# Tuning a helical minibinder against a RelE/StbE family toxin

The starting design was a 69-residue minibinder that laid two helices against a bacterial mRNA interferase toxin of the RelE/StbE family, part of a type II toxin-antitoxin system.

Target sequence: MFQLYTTPTFERKLKTFLKRHPELKEEVKKKLNFLITNPFSSQLRVHKLSGKLRNEWALWLTYEYRILFLIESNKIFLTNIGSHDEIY

Starting binder: NEEEKKILKKLIKFFSKKANKYNKKAAKALIKYHETGDKKYKKASEAYDAIEESYEKQFEIAEEKLKAL

In silico complex, binder last:
Amino acid sequence: MFQLYTTPTFERKLKTFLKRHPELKEEVKKKLNFLITNPFSSQLRVHKLSGKLRNEWALWLTYEYRILFLIESNKIFLTNIGSHDEIY
Amino acid sequence: NEEEKKILKKLIKFFSKKANKYNKKAAKALIKYHETGDKKYKKASEAYDAIEESYEKQFEIAEEKLKAL
Repeated sequence: MFQLYTTPTFERKLKTFLKRHPELKEEVKKKLNFLITNPFSSQLRVHKLSGKLRNEWALWLTYEYRILFLIESNKIFLTNIGSHDEIY
Repeated sequence: NEEEKKILKKLIKFFSKKANKYNKKAAKALIKYHETGDKKYKKASEAYDAIEESYEKQFEIAEEKLKAL
């Protein structure tokens, strides 16, 4: 069972994102629920990011939008949300 | 005009890269806090988040200006 944490950056970006894309609110809720039950579910289309942070992952929210998170033990830290060009 | 749009696009890219850099630093420090319980990492994470927020606001301002052109 995973515990879900957020960062202040994620909270601010989520608020802005949902103001810009209110139609995606339910999809965000659905994906986050899948994430805490099974972060590697095929429904999430997660992939591991190569880069400076170990265990950084991205899930597909839509074709254009991603949610970034880190996994450490049974904890998931939501760190970013936005388009591919904005967050990578 | 085209020069102003070009400058704004460069600023947007710069602020986005900086915001992402400090977001990653904040996340790394936060994980260290959760691993160790040492509050110095929590304070470091908060400091990095403040820097990230400053770049995020500058990114948003530049985006709004570009959109208005």

None of these binders was made or assayed, so all structures and effects on binding are predictions.

Binder helix 1 ran from the backbone of target E86 and I87 across a sheet carrying target Y5, L70 and F77. Helix 2 presented acidic side chains to the target helix bearing P8, T9 and R12. Each mutant was built on the best design so far, called the working design, and compared with it.

## Around target E86, T9 and R12

The first mutant combined S16->E and N20->K. Binder S16 and N20 both hydrogen-bonded to the backbone of target E86, and N20 also bonded to and rested against target I87. The pair was computed to be unfavorable. E16 found no steady partner, and K20 only grazed the target. Losing the backbone bonds probably hurt, as might placing an acid near target E86.

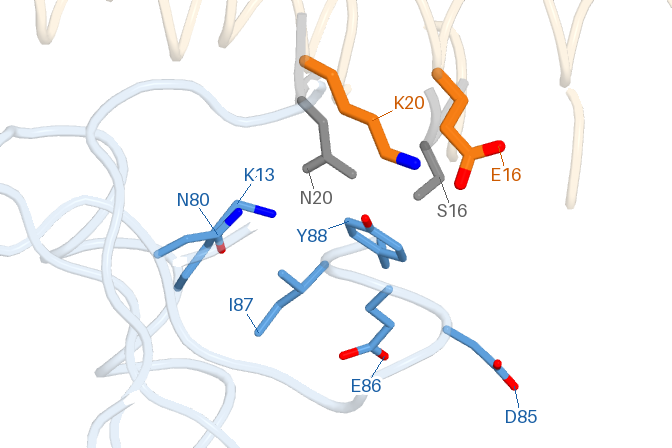
Binder S16->E and N20->K near target E86, I87 and Y88, with old side chains in gray, new ones in orange and target residues in blue. Only one of the repeated predictions is pictured each time, with dashes for its possible hydrogen bonds; the description keeps to bonds found in a majority of the models.

Next came N23->D with E56->D. Binder N23 touched target T9 and hydrogen-bonded to the backbone of target T79, while the binder's E56 formed a salt bridge with target R12. The result was a large predicted loss, and the binder could not be placed reliably. One possible cause was that aspartate lacks the amide with which asparagine donates a hydrogen bond to a backbone carbonyl.

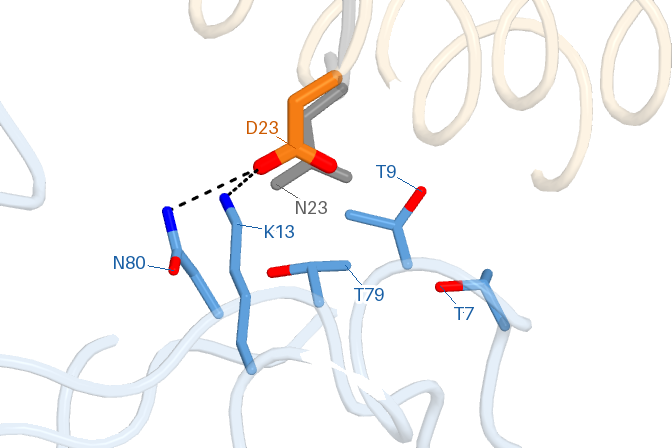
Binder N23->D among target T7, T9, T79 and N80.

E53->Y and F59->Y put tyrosines on helix 2, where E53 had a salt bridge to target R12 and F59 skimmed target E86. The mutant performed about the same in silico and was not kept. Y53 still lay against R12, and Y59 remained marginal, suggesting that this particular charge pair was dispensable.

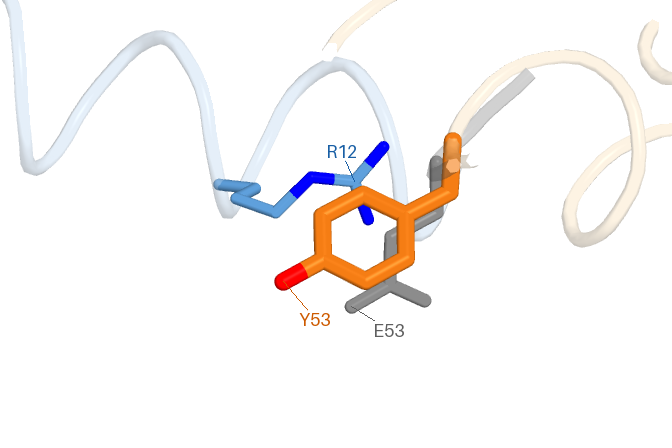
Binder E53->Y beside target R12.

S16->N was then paired with E56->D, changing the binder serine bonded to the target E86 backbone and the glutamate bridged to target R12. This mutant outperformed the start in silico and became the working design. N16 kept the backbone bond and added packing against E86, while D56 kept the bridge, although binder D49 and E53 lost theirs. The amide may have fitted better than the hydroxyl, but neither mutation was tried alone. The presence of E56->D here also made N23->D the likelier cause of the earlier loss.

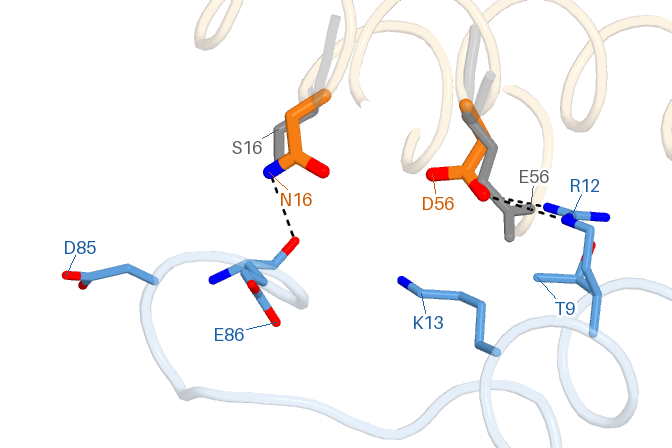
Binder S16->N and E56->D with target R12, K13, D85 and E86.

## The target's sheet and the neighboring helix

K24->L and E52->A removed two charges from the binder. K24 had leaned on target L53, and E52 had a hydrogen bond to target T9 and a salt bridge to R12. The pair gave a predicted gain, and both were carried forward. L24 settled against target E56 and L70, and A52 stayed in contact with T9. Elsewhere, binder N23 gained a hydrogen bond to target T7, and binder H34 reached target K75. Leucine plausibly suited the nonpolar patch at L70, while alanine may have let helix 2 sit more snugly.

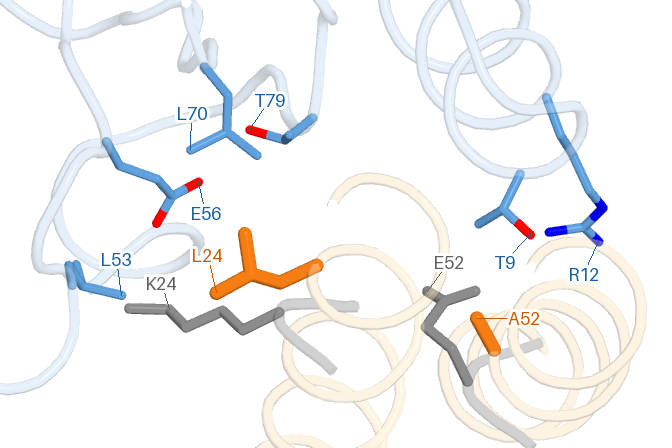
Binder K24->L and E52->A with target T9, R12, L53, E56 and L70.

The following mutant carried N23->H and H34->W. Binder N23 now linked target T7, T9 and the T79 backbone, and H34 lay on target Y5, K75 and F77. It was computed to be strongly unfavorable, yielding no trustworthy complex. Both replacements were bulkier, so crowding at either site was a reasonable guess.

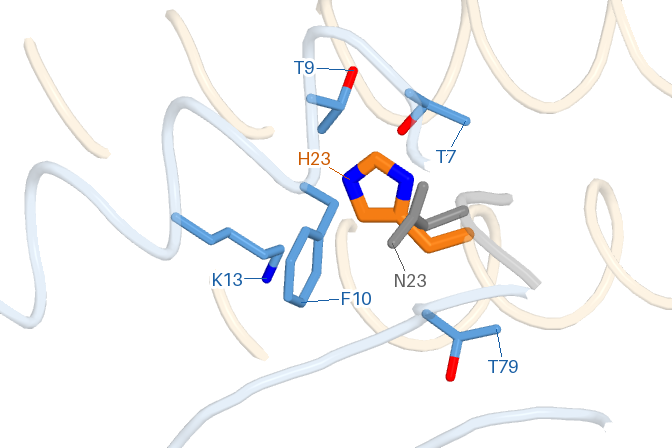
Binder N23->H near target T7, T9, F10 and T79.

N16->H came with E60->D. Binder N16 bonded to the target E86 backbone, while E60 bridged to target R12 and hydrogen-bonded to target T16. The mutant underperformed in silico. Yet H16 retained the backbone bond, and D60 exchanged the T16 bond for a bridge to target R20 while holding R12. These contacts did not explain the loss.

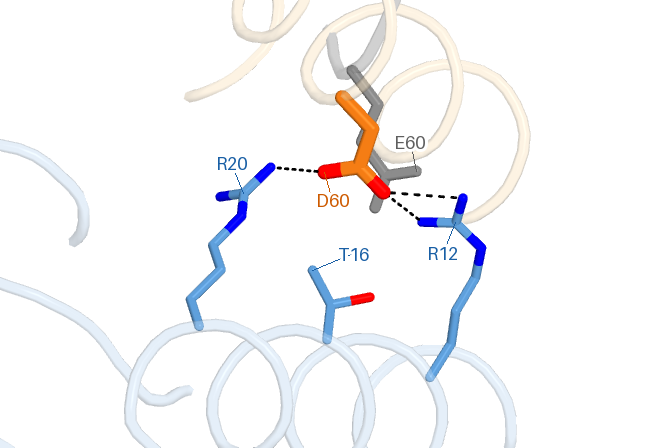
Binder E60->D facing target R12, T16 and R20.

A27->E and K57->Q altered a binder alanine lightly touching target T7, L70 and T79, and a lysine lying along target R12. A large predicted loss followed, with no dependable binding geometry. The alanine faced the sheet, so a glutamate there may have forced both bulk and charge into a tight space, though K57->Q could have contributed.

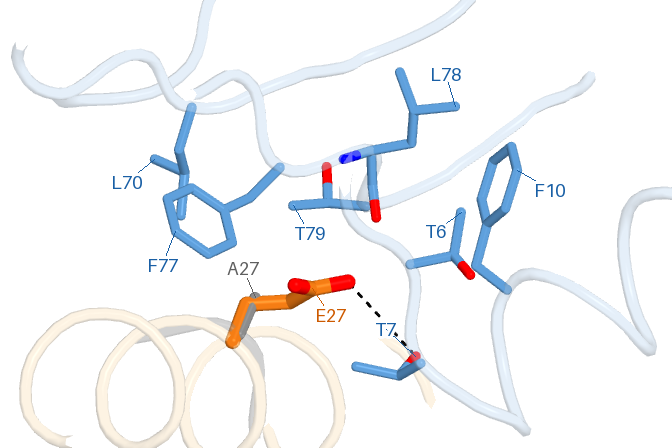
Binder A27->E over target T7, L70, F77 and T79.

Farther along helix 2, E60->W and E63->Q replaced two acids. E60 engaged target R12 and T16, and E63 bridged to target R20 while sitting near the like-charged target E86. This combination was computed to be unfavorable. W60 lay against target T16 and R20, but Q63 hardly reached R20. The added packing apparently did not repay the lost salt bridges on this basic surface.

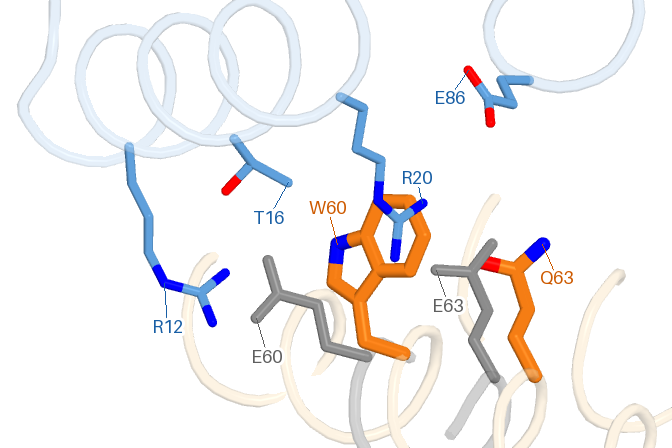
Binder E60->W and E63->Q with target R12, T16, R20 and E86.

N20->M and L30->M placed methionines on helix 1. Binder N20 hydrogen-bonded to target N80 and the E86 backbone, and L30 rested on target F77. The mutant underperformed by a wide margin in silico. M30 preserved the F77 contact, whereas M20 merely touched target I87. The missing hydrogen bonds were the likelier cause, in line with the earlier mutant containing N20->K.

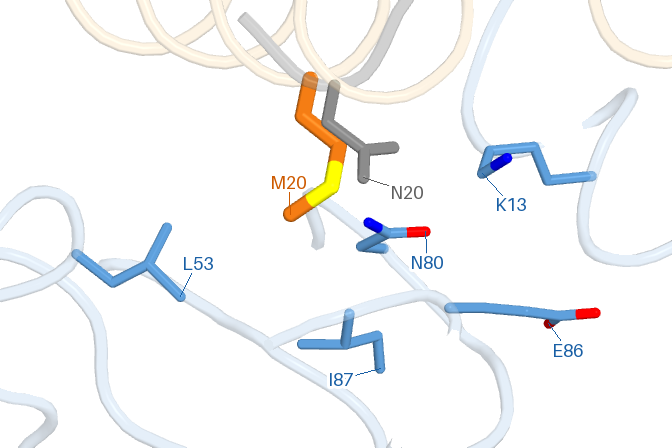
Binder N20->M beside target N80, E86 and I87.

## The turn at target T7, P8 and T9 and its surroundings

A26->E was combined with E53->D. Binder A26 just brushed target T7, and E53 used its backbone to hydrogen-bond with target T9. The predicted loss was large. E26 did bond to T9, and D53 bridged to target R12, but binder N23 lost its bond to T7 and the binder D49 backbone let go of T9. The new polar contacts seemed to come at the expense of a better existing network.

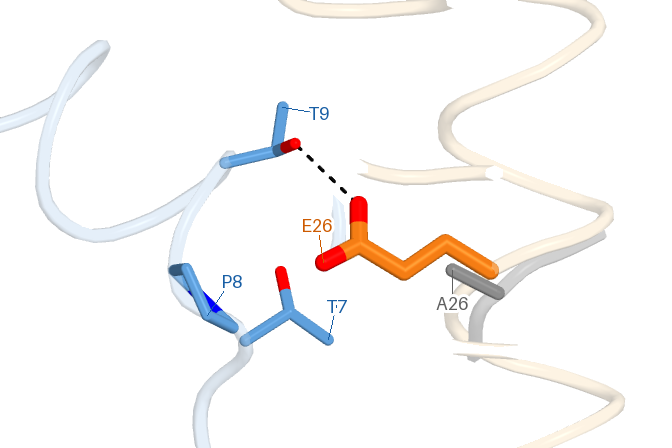
Binder A26->E at target T7, P8 and T9.

Another mutant joined K28->E to D49->I. Binder K28 had only glancing contact with target R54 and L70, whereas D49 sat against target P8 and hydrogen-bonded with both the side chain and backbone of T9. It was computed to be highly unfavorable, and no credible docked arrangement emerged. Aspartate is well suited to accepting bonds from exposed backbone NH groups at the start of a helix, a role isoleucine presumably could not fill. The charge reversal at position 28 remained a possible contributor.

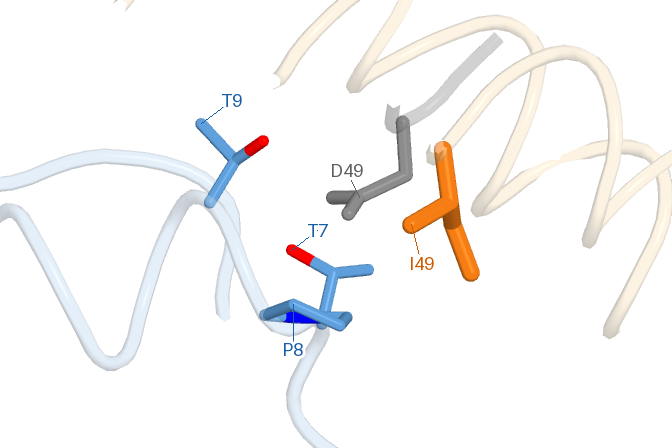
Binder D49->I next to target T7, P8 and T9.

L24->H and A26->D changed the binder leucine on target E56 and L70 and the alanine beside target T7. The outcome was a predicted loss. H24 hydrogen-bonded to target E56 and touched L53 but left L70. D26 made little contact, and binder D49 lost its hydrogen bonds with target T9. As with glutamate, an acid at position 26 may have unsettled D49.

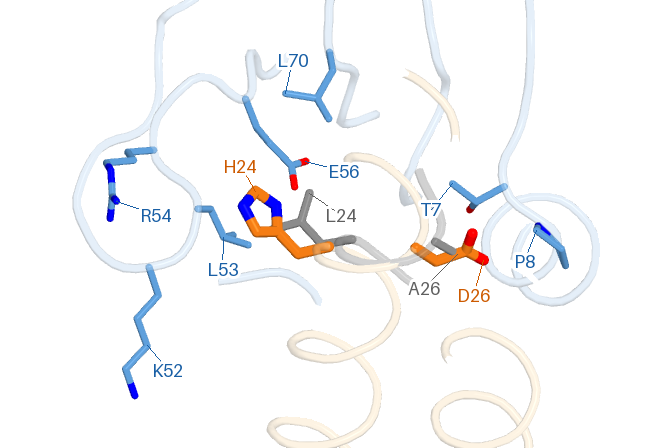
Binder L24->H and A26->D with target T7, P8, L53, E56 and L70.

D49->K and E53->D involved two binder residues that hydrogen-bonded with target T9, with D49 also covering P8. This mutant underperformed severely in silico, leaving no reliable structure to inspect. Lysine could not accept hydrogen bonds through its side chain as aspartate did, and its charge may also have been unwelcome near target R12.

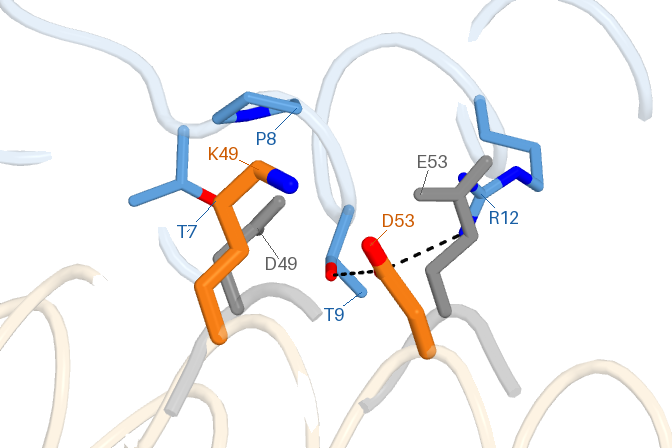
Binder D49->K and E53->D around target P8, T9 and R12.

D56->F and K57->L made part of helix 2 nonpolar. Binder D56 had salt bridges to target R12 and K13, and K57 lay against R12. The change was computed to be roughly neutral, so the working design stayed. F56 spread over target R12, K13 and T16, L57 scarcely met R12, and binder N20 gained a bond to K13. Packing on the long stems of the basic residues may have offset the lost bridges.

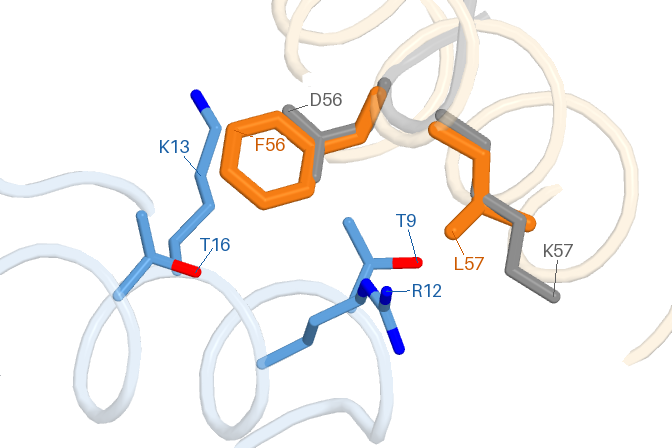
Binder D56->F and K57->L along target R12, K13 and T16.

K57->L appeared again with D49->L, replacing the binder lysine on target R12 and the aspartate on target P8 and T9. This brought a large predicted loss. L49 touched target T7 and P8 without bonding to T9, and binder A52 and E53 lost their T9 contacts too. L57 was as marginal as in the neutral mutant, so suspicion fell on position 49, where every replacement had accompanied a steep drop.

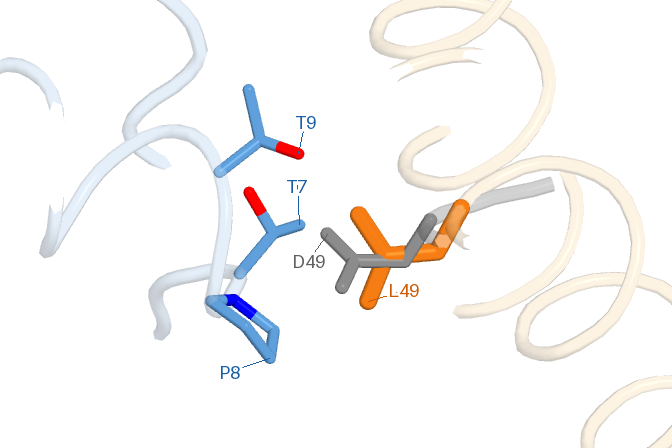
Binder D49->L against target T7, P8 and T9.

## The sheet around target L70 and F77, and the charged rim

N16->D and H34->F changed opposite ends of the helix 1 contact surface. Binder N16 bonded to the target E86 backbone, and H34 nestled against target Y5, K75 and F77. The pair was computed to be very unfavorable, and the binder's placement became uncertain. Aspartate would have removed a hydrogen-bond donor and put negative charge near E86, a plausible cause, although a need for histidine at position 34 could not be excluded.

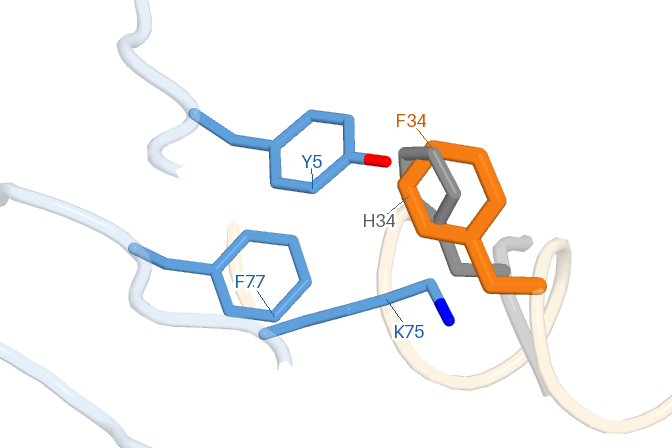
Binder H34->F among target Y5, K75 and F77.

I31->M was tried with E60->D. Binder I31 sat on target L70, E72 and F77, and E60 engaged target R12 and T16. The mutant outperformed the working design in silico and replaced it. M31 touched the same residues, perhaps fitting them better with its flexible, unbranched chain, and D60 bridged to both target R12 and R20. E60->D had also appeared in a losing pair with N16->H, so its own contribution stayed unresolved.

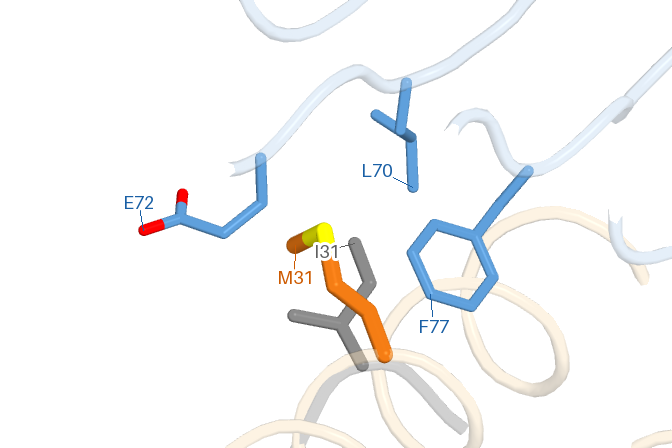
Binder I31->M on target L70, E72 and F77.

L24->R and K67->Q replaced the binder leucine on target E56 and L70 and a lysine close to the like-charged target R20. There was no clear predicted gain or loss, and neither was kept. R24 formed a salt bridge with target E56 and touched L53 but gave up L70. Q67 had no stable contact, and binder D60 lost its bridge to R20. These exchanges may simply have cancelled.

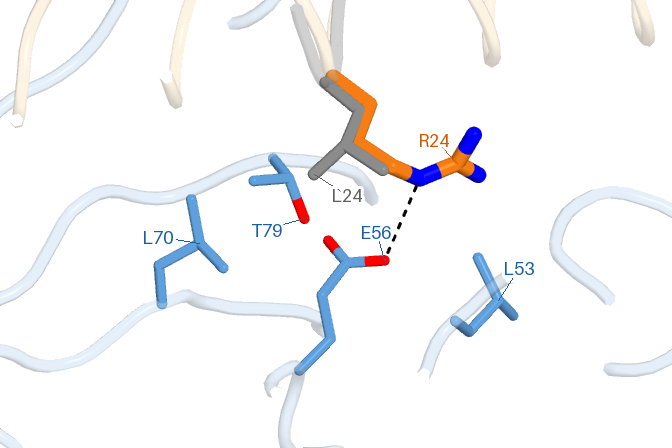
Binder L24->R near target L53, E56 and L70.

## The interface as a whole

The best design carried S16->N, K24->L, I31->M, E52->A, E56->D and E60->D. It far outperformed the start in silico, and its interface was predicted with confidence.

Final binder: NEEEKKILKKLIKFFNKKANKYNLKAAKALMKYHETGDKKYKKASEAYDAIAESYDKQFDIAEEKLKAL

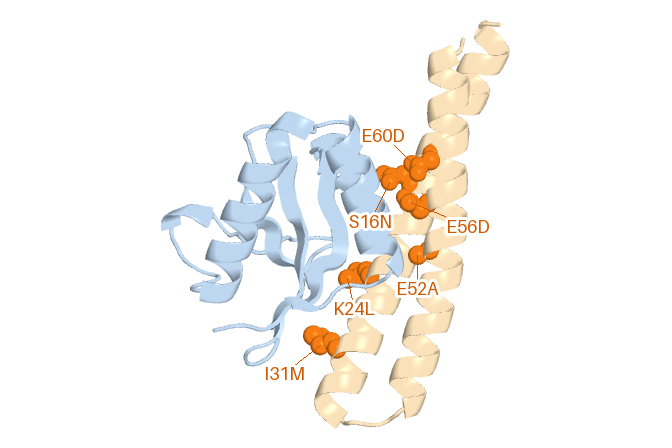
The whole final complex, with the target in pale blue, the binder in pale orange and side chains that differ from the start as orange spheres.

Because mutations came in pairs, the preferences at single positions were inferences. Above all, the predictions favored short polar side chains that hydrogen-bonded to the target's backbone: binder D49 at target T9, N23 at target T79, and N16 and N20 at target E86. Near target T7 and T9, they favored small residues, with alanine at binder positions 26, 27 and 52.

Over the sheet bearing target Y5, L70 and F77, the favored surface was mostly nonpolar, made of binder L24, L30 and M31 with H34 alongside. Facing target R12, K13 and R20, the predictions favored acids at binder positions 56, 60 and 63. There appeared to be some latitude, since arginine at 24, tyrosine at 53 and phenylalanine at 56 each occurred in a neutral mutant.

The predictions argued against acids at binder positions 16, 23, 26 and 27, against larger rings at 23 and 34, and against removing the acids at 60 and 63 together. They also consistently disfavored mutants that traded the hydrogen bonds of binder N20 or D49 for a hydrophobic or positively charged side chain.